# Reshaping a nanobody against a bacterial peptidase domain

The target is a peptidase S24/S26A/S26B/S26C domain-containing protein from Bacteria candidate phyla.

Target sequence: MIIFFLRAVGDSMNIATIDGKVIDDGDFILVKKQSTANKGNRVVALIGDEATIKRYEPNGNSVVLEPESSNEANKPIILFDDFVIQGIVVNVIKKGGE

Starting nanobody: QVQLQESGGGLVQPGGSLRLSCSASGSGFIIKSMGWYRQALGKQRELVANIRSSGRTNYIDSVKGRFTISRDNAKNMVYLQMNSLKPEDTAVYFCNAKIFPEVDGGFAEDYWGQGTQVTVSS

Predicted starting complex, target first:
């Protein structure tokens, strides 16, 4: 089992609750490395030239990567086969959680 | 932070084979792609082969059918099997990785190894 930390940027997951904590700009996410995901998992995925964190929602022949955000400008991403799952978010470490 | 370490270079006769290896060590990063570039004396560094996390590969025309790039994602390793080597393949070969240090934080960054010499000479 390979686990690693990544820094999250922006507000696309700022209402996603993992172990009682949300993912805000600058927080660190703890990621379990794996190439597959189940519905509802929060995943780190590669899409073209970007790495992103979203909720994984399979939908027949496609996958919807859903933001969990109070900012409505963040929109779902609909994908067919042009993405790579990097891992599942299993925890959040708050930056400056005072 | 991220360190790339090449191995497998050397001296070989025309028609020979070599296998290059590169490891990416460290943690806290997402690898977009890994690959090999080469630089012959007096020339600019050029792409040889690249493999994306999806497994999709790209080669320059002069090595197609002779070189094969492969990877082990669990170990962050990339390999270049070089067959039917020709004198014009003589160069320093550099491992490259394009790496995201953050999620949703913009473009991947290039990281480079120190290079390994490949010499094809009779």
């Amino acid at each position: 089992m390979i686990i690693f930390f990544l820094r999250a940027v922006g507000d696309s997951m700022n209402i996603a609750t993992i172990d009682g904590k949300v993912i805000d700009d600058g927080d660190f996410i703890l990621v379990k490395k794996q190439s597959t995901a189940n519905k509802g998992n929060r995943v780190v995925a590669l899409i073209g030239d970007e790495a992103t964190i979203k909720r994984y929602e399979p939908n027949g022949n496609s996958v919807v990567l859903e933001p969990e955000s109070s900012n409505e400008a963040n929109k779902p991403i609909i994908l067919f086969d042009d993405f790579v799952i990097q891992g599942i978010v299993v925890n959040v470490i708050k930056k400056g959680g005072e | 932070q991220v360190q790339l370490q090449e191995s497998g270079g050397g001296l070989v006769q025309p028609g020979g084979s070599l296998r290059l290896s590169c490891s990416a060590s460290g943690s806290g990063f997402i690898i977009k792609s890994m690959g090999w570039y080469r630089q012959a004396l007096g020339k600019q560094r050029e792409l040889v082969a690249n493999i994306r996390s999806s497994g999709r590969t790209n080669y320059i025309d002069s090595v197609k059918g002779r070189f094969t790039i492969s990877r082990d994602n669990a170990k962050n390793m990339v390999y270049l099997q070089m067959n039917s080597l020709k004198p014009e393949d003589t160069a320093v070969y550099f491992c490259n990785a394009k790496i995201f240090p953050e999620v949703d934080g913009g473009f991947a960054e290039d990281y480079w190894g120190q290079g390994t010499q490949v010499t094809v000479s009779s």

Numbering is sequential along each chain, with no antibody scheme. Every structure and binding outcome here comes from prediction, and none has been measured.

The target's site combines hydrophobic strand residues (Phe4, Leu6, Val44, Leu46) with exposed backbone and charged groups. The starting nanobody sets Ile30 of CDR1 against the hydrophobic patch, pairs Lys32 and Arg52 with the target's Asp49, and lays CDR3 along the target's Arg7, Val9 and Ala51. Each round changes the template, meaning the best design so far, and is compared with it.

## Round 1: What does I30P+V103I do?

Result: A large predicted loss, with no reliable pose. In the template, Ile30 covers the target's hydrophobic patch, while Val103 in CDR3 nestles against the target's Ala8, Val44, Ala51 and Ile53. Proline may distort CDR1, or isoleucine may overfill a snug site, but the effects cannot be separated.

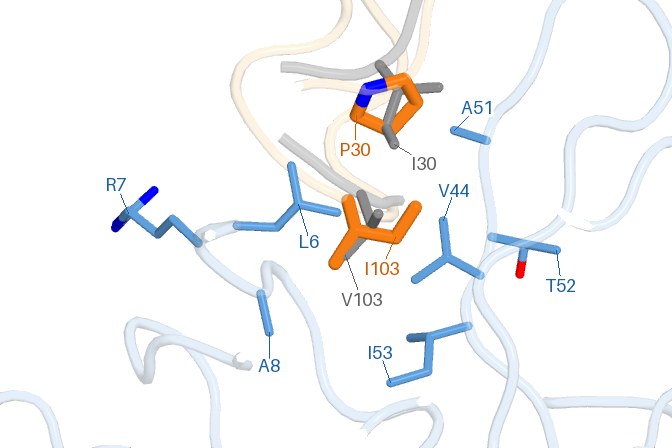
V103I and I30P near the target's Leu6, Val44 and Ile53, with old side chains gray, new ones orange and target residues blue. The close-ups each come from a single predicted structure, whose polar contacts are dashed; the discussion ignores those that don't recur across predictions.

## Round 2: How does K32Y+P101V fare?

Result: It scores far below the template and cannot be placed with confidence. Tyrosine removes the charge that pairs Lys32 with the target's Asp49, and valine replaces a CDR3 proline that only grazes the target's Leu6 and Arg7. Without a dependable structure, the cause stays open.

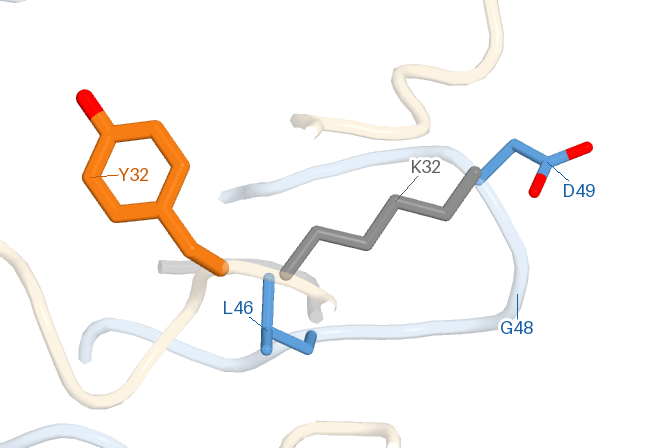
K32Y, laid onto the earlier pose, beside the target's Leu46, Gly48 and Asp49.

## Round 3: What follows from G28I+G105M?

Result: A predicted loss. Ile28 in CDR1 skims the target's Phe4 to Leu6 just as glycine does, and Met105 in CDR3 adds contact with the target's Val9. However, the binder's Lys32 and Phe100 let go of Asp49, and Val103 leaves Ala8. Replacing the flexible glycines may shift the loops.

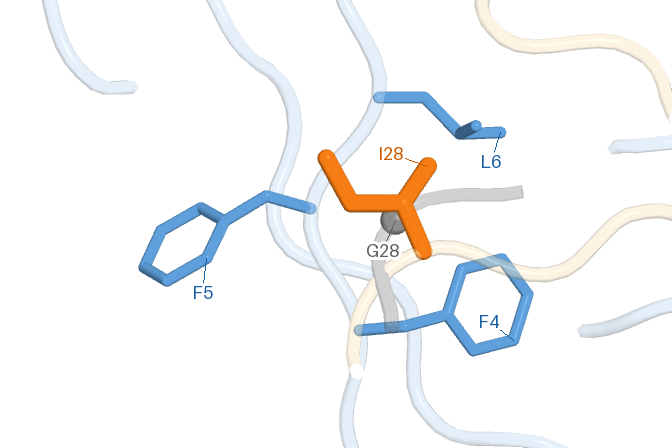
G28I beside the target's Phe4, Phe5 and Leu6.

## Round 4: Where does F100V+V103D+D104Y land?

Result: Far below the template, with no trustworthy pose. These changes in CDR3 shrink the side chain lying on the target's Leu46, put a charge into the hydrophobic site of Val103, and remove the carboxylate that hydrogen-bonds to the target's Ser12 and Thr52. Any of them could be costly.

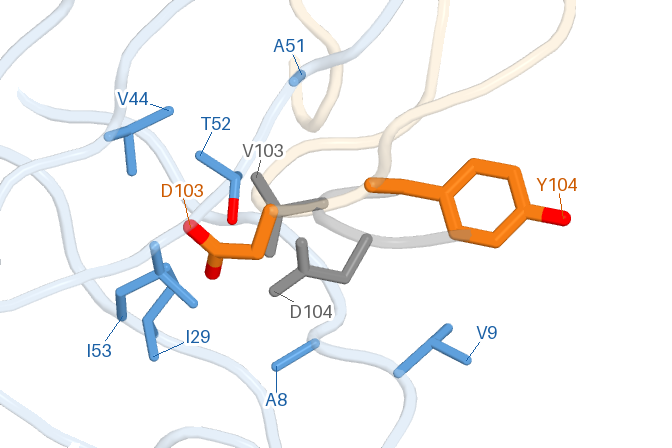
V103D and D104Y, laid onto the earlier pose, near the target's Val44, Ala51, Thr52 and Ile53.

## Round 5: What comes of K32G+P101R+G105F?

Result: A large predicted gain, and this becomes the template. Gly32 gives up the salt bridge to the target's Asp49, but the binder's Ser33 now hydrogen-bonds to that residue through both backbone and side chain, and Arg52 settles against the target's Gly48. Arg101 forms a backbone hydrogen bond with the target's Arg7, while Phe105 makes no lasting contact.

A few CDR3 contacts lapse. Glycine plausibly makes room for Ser33 to approach, though no single change can be credited.

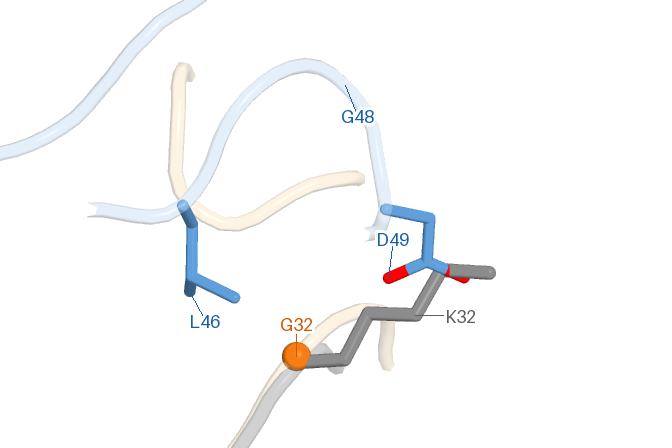
K32G beside the target's Leu46, Gly48 and Asp49.

## Round 6: How does S53A+R101P+F105P compare?

Result: It scores below the template. Ala53 in CDR2 makes firmer contact with the target's Val84 than serine does, and Pro105 brushes the target's Val9. Returning to Pro101 removes the backbone bond to the target's Arg7, which may outweigh the added packing.

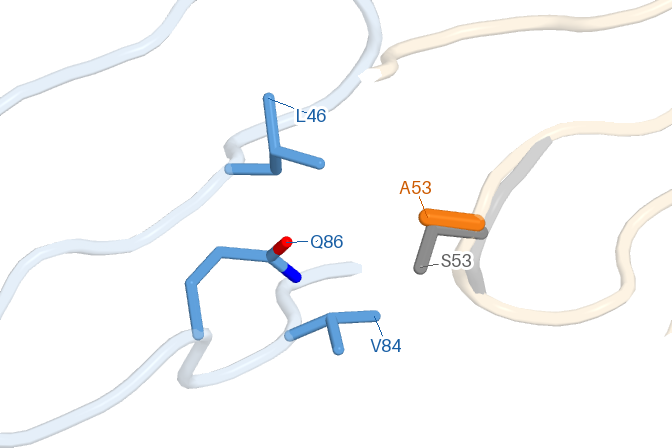
S53A near the target's Leu46, Val84 and Gln86.

## Round 7: What is the effect of G28E+F29N+F100L?

Result: The prediction is essentially level, so the template stays. Leu100 meets the same target residues as phenylalanine (Leu46, Glu50 and Ala51), suggesting that a sizeable hydrophobe serves here without a ring. In CDR1, Glu28 merely skims the target's N-terminal residues, and Asn29 loses a marginal contact with its Phe4.

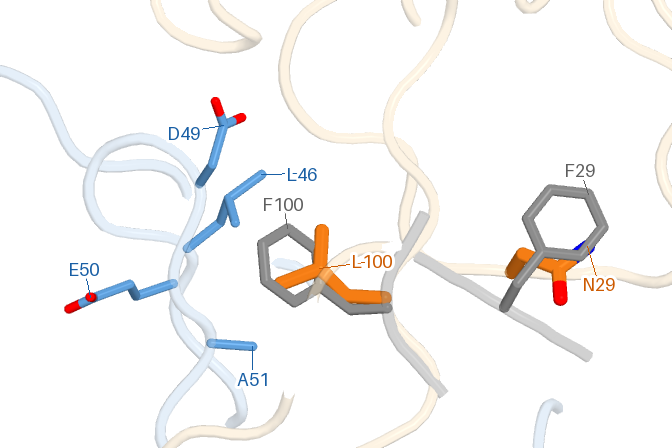
F100L and F29N, with the target's Leu46, Asp49, Glu50 and Ala51.

## Round 8: What happens with S53D+K98S?

Result: The predicted loss is large. Asp53 gains a hydrogen bond to the target's Gln86 and rests against its Leu46 and Val84, while Ser98 in CDR3 drops lysine's faint contact with the target's Asp49. The Ser33 bonds to Asp49 disappear, as does the Arg52 contact with Gly48. Adding an acid and removing a base probably suits this acidic, partly hydrophobic surface poorly.

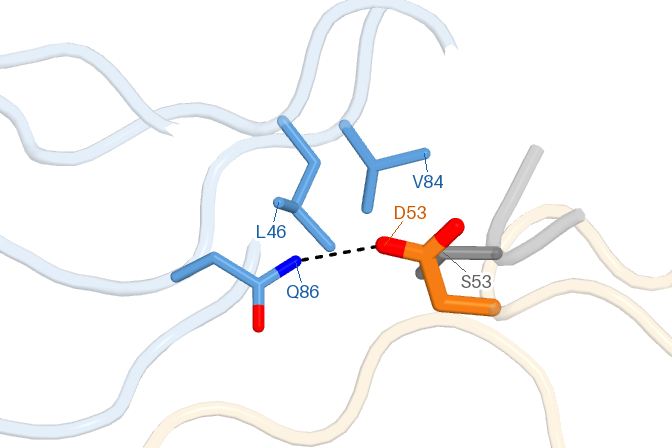
S53D among the target's Leu46, Val84 and Gln86.

## Round 9: How does G32F+S53D+D104E turn out?

Result: This variant scores far below the template. Glu104 keeps most of aspartate's interactions, including a salt bridge to the target's Lys54, and Asp53 again bonds to the target's Gln86. Phe32 presses against the target's Gly48 and Asp49, and Arg52 trades its Gly48 contact for a salt bridge to Asp49. The Ser33 bonds vanish, perhaps from crowding, although round 8 loses them with Gly32 intact.

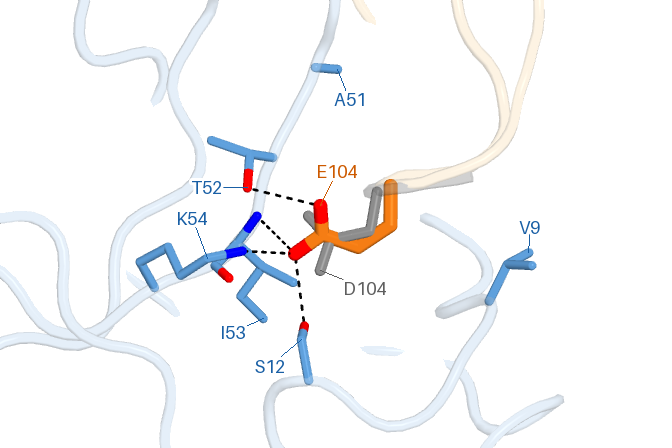
D104E near the target's Ser12, Thr52, Ile53 and Lys54.

## Round 10: What does I30L+S54G+F100Y bring?

Result: A loss in predicted binding. Leu30 keeps most of isoleucine's contacts but misses the target's Leu46. Gly54 in CDR2 forfeits serine's hydrogen bond and packing with the target's Asp82. Tyr100 adds a hydrogen bond to the backbone of the target's Asp49, apparently too little to compensate.

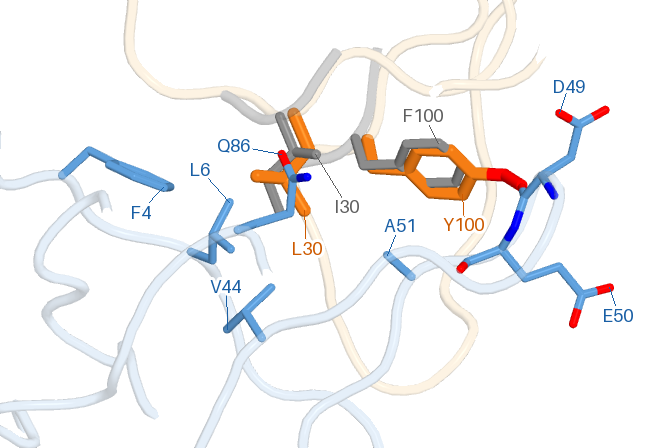
I30L and F100Y, with the target's Phe4, Leu6, Asp49 and Ala51.

## Round 11: Where does R52K+S54K stand?

Result: Below the template. The binder's Lys52 pairs with the target's Asp49, abandoning arginine's contact with Gly48 and salt bridge to Asp82. The binder's Lys54 reaches the backbone of the target's Asp81, but no longer hydrogen-bonds to Asp82. Arg56 also loses its bridge to Asp82, and Ser33 its backbone bond to Asp49. Positive charge alone seems insufficient when the geometry changes.

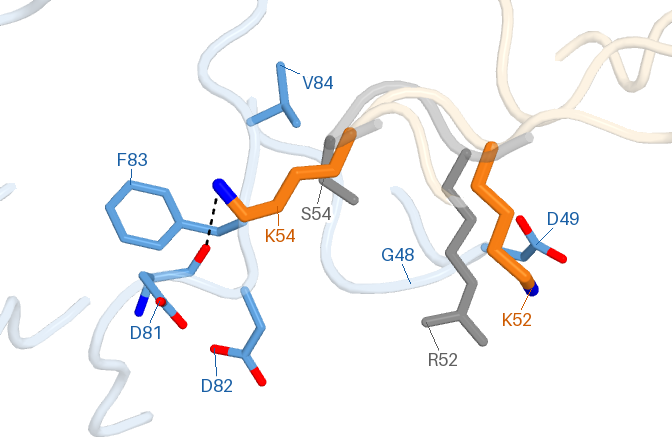
S54K and R52K near the target's Asp49, Asp81 and Asp82.

## Round 12: How does I30A+G32T+S53D perform?

Result: The prediction is a loss. Ala30 retains only the target's Phe4 from isoleucine's patch, Thr32 leans on the target's Leu46, and Asp53 forms a salt bridge with the target's Lys33. The binder's Ser27 and Phe100 pick up contacts, but its Ser33 bonds to Asp49 are lost again. The interface seems to rearrange at the expense of its anchors.

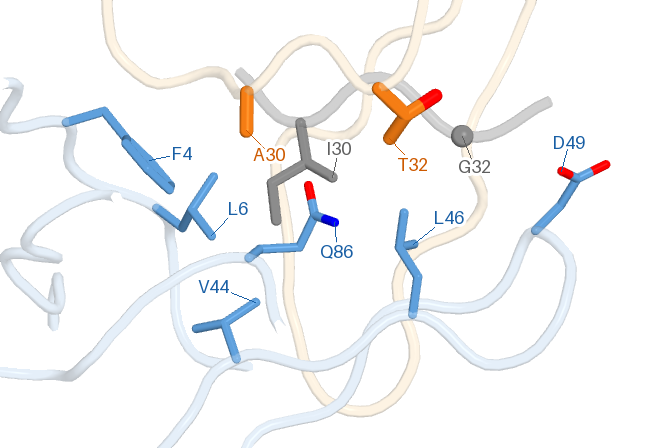
I30A and G32T near the target's Phe4, Leu6, Leu46 and Asp49.

## Round 13: What results from F100V+R101S+F105I?

Result: The variant scores below the template. Val100 appears too short to cover the target's Leu46, Glu50 and Ala51, and Ile105 adds contact with the target's Val9. Ser101 loses the backbone bond to the target's Arg7. Serine has a backbone NH, unlike proline, so that bond probably also depends on the loop's shape.

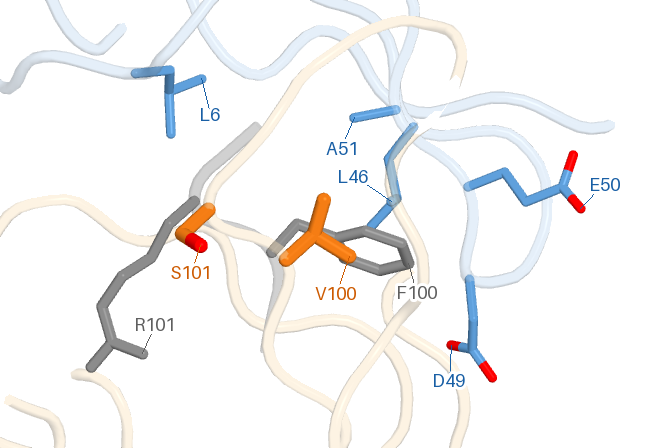
F100V and R101S, with the target's Leu6, Leu46, Asp49 and Ala51.

## Round 14: What does R52Y+S53A change?

Result: A predicted gain, making this the new template. The binder's Tyr52 gives up the salt bridge to the target's Asp82 and lies across Gly48 and Asp49, where a flat ring may fit the loop well. Ala53 rests on the target's Val84, a natural partner for a methyl group. Phe100 regains contact with the target's Asp49, and Glu102 with its Arg7. S53A also appears in the losing round 6, and neither change is tested alone.

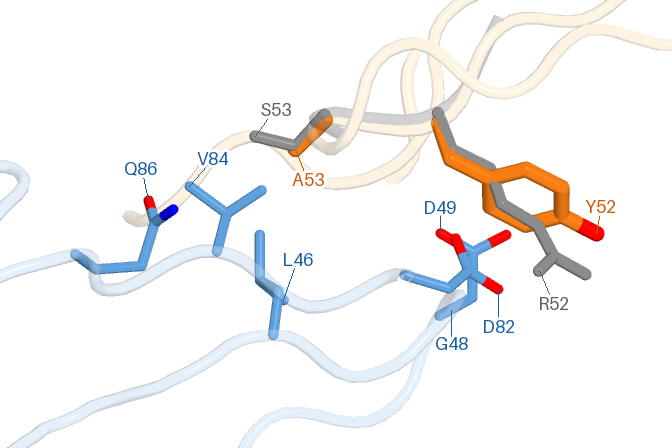
R52Y and S53A near the target's Gly48, Asp49 and Val84.

## Round 15: How does F29M+I31S+Y52T do?

Result: Its score falls far below the template's. In CDR1, Met29 and Ser31 are as peripheral to the interface as the residues they replace. The binder's Thr52 loses tyrosine's hold on the target's Gly48 and Asp49. That is the clearest explanation, though Ile31 might also support the loop's fold.

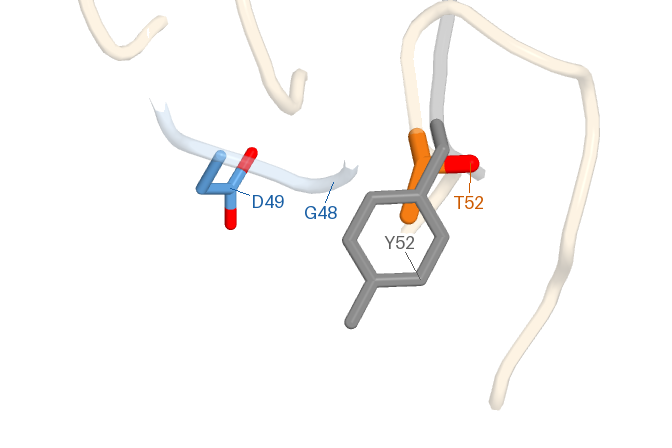
Y52T beside the target's Gly48 and Asp49.

## Round 16: What is the outcome of G32E+S54K+K98R?

Result: A large predicted loss. Glu32 touches the target's Leu46 but brings a negative charge close to its Asp49, where repulsion is likely. The Ser33 bonds to Asp49 and the Tyr52 contact with Gly48 both go. The binder's Lys54 again swaps the target's Asp82 for the Asp81 backbone, and Arg98 contacts Asp49 less closely than lysine does.

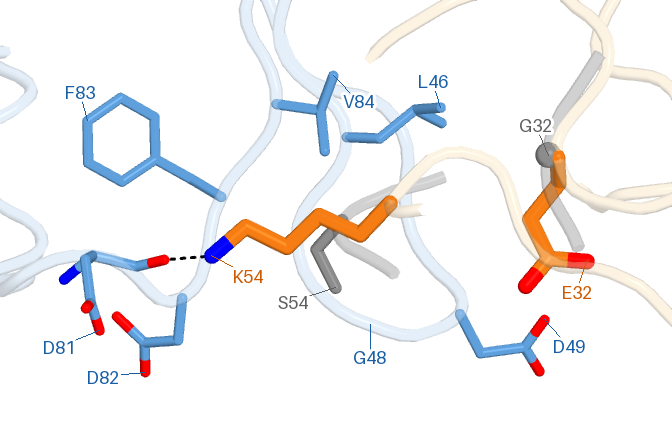
S54K and G32E near the target's Leu46, Asp49, Asp81 and Asp82.

## Round 17: How does A53V+S54R+E102L play out?

Result: It scores far below the template, and its placement is uncertain. Valine and arginine enlarge two small CDR2 residues facing the target's Val84 and Asp82, while leucine removes the charge that pairs Glu102 with the target's Arg7. Crowding and the missing salt bridge are both plausible causes.

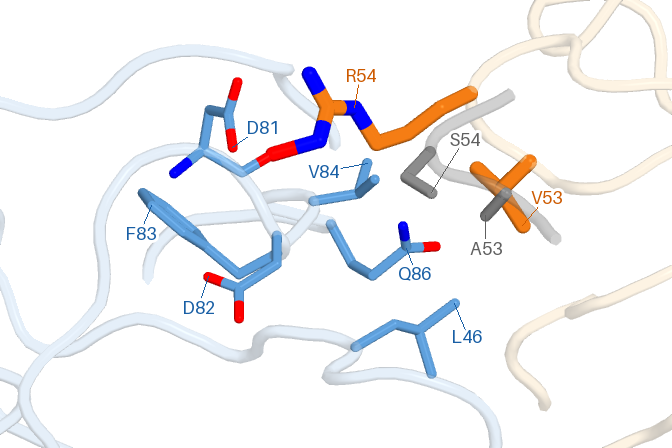
S54R and A53V near the target's Asp82, Val84 and Gln86.

## The resulting design

The best design is the round 14 template, carrying K32G+R52Y+S53A+P101R+G105F. It scores far above the start, with a confidently predicted interface.

Final nanobody: QVQLQESGGGLVQPGGSLRLSCSASGSGFIIGSMGWYRQALGKQRELVANIYASGRTNYIDSVKGRFTISRDNAKNMVYLQMNSLKPEDTAVYFCNAKIFREVDFGFAEDYWGQGTQVTVSS

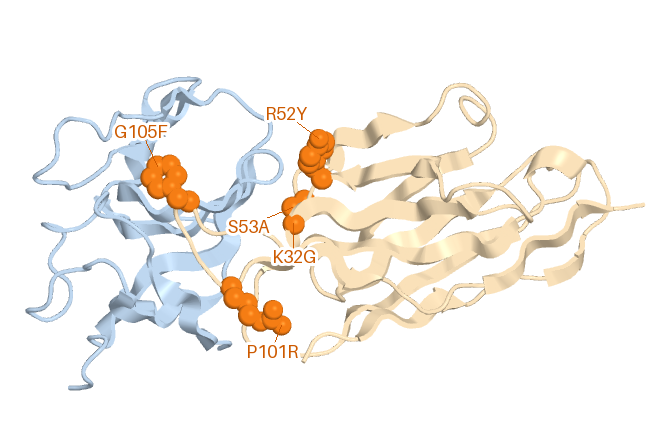
The final complex, with the target pale blue, the binder pale orange and side chains that differ from the start as orange spheres.

## What does this target want from a binder?

Since the changes come in groups, these preferences are inferences. In CDR1, the predictions favor a branched hydrophobe, Ile30, over the target's Phe4, Leu6 and Leu46. They also favor Gly32 beside a Ser33 that hydrogen-bonds to the target's Asp49.

In CDR2, they favor an aromatic Tyr52 against the target's Gly48 and Asp49, and a small Ala53 on its Val84. Ser54 and Arg56 supply a short hydrogen-bond donor and a positive charge for the target's Asp82.

In CDR3, they favor Lys98 near the target's Asp49 and phenylalanine, or perhaps leucine, at position 100. Arg101 and Val103 pair with the target's backbone, and the compact valine fills the site by its Val44 and Ile53. The acidic Glu102 and Asp104 meet the target's Arg7 and Lys54.

The predictions disfavor variants that replace Gly32, put aspartate at position 53, place a long basic residue at 54, or shrink positions 30, 52 or 100 substantially. New contacts repeatedly accompany predicted losses when the Ser33 bonds or the CDR3 backbone pairing give way.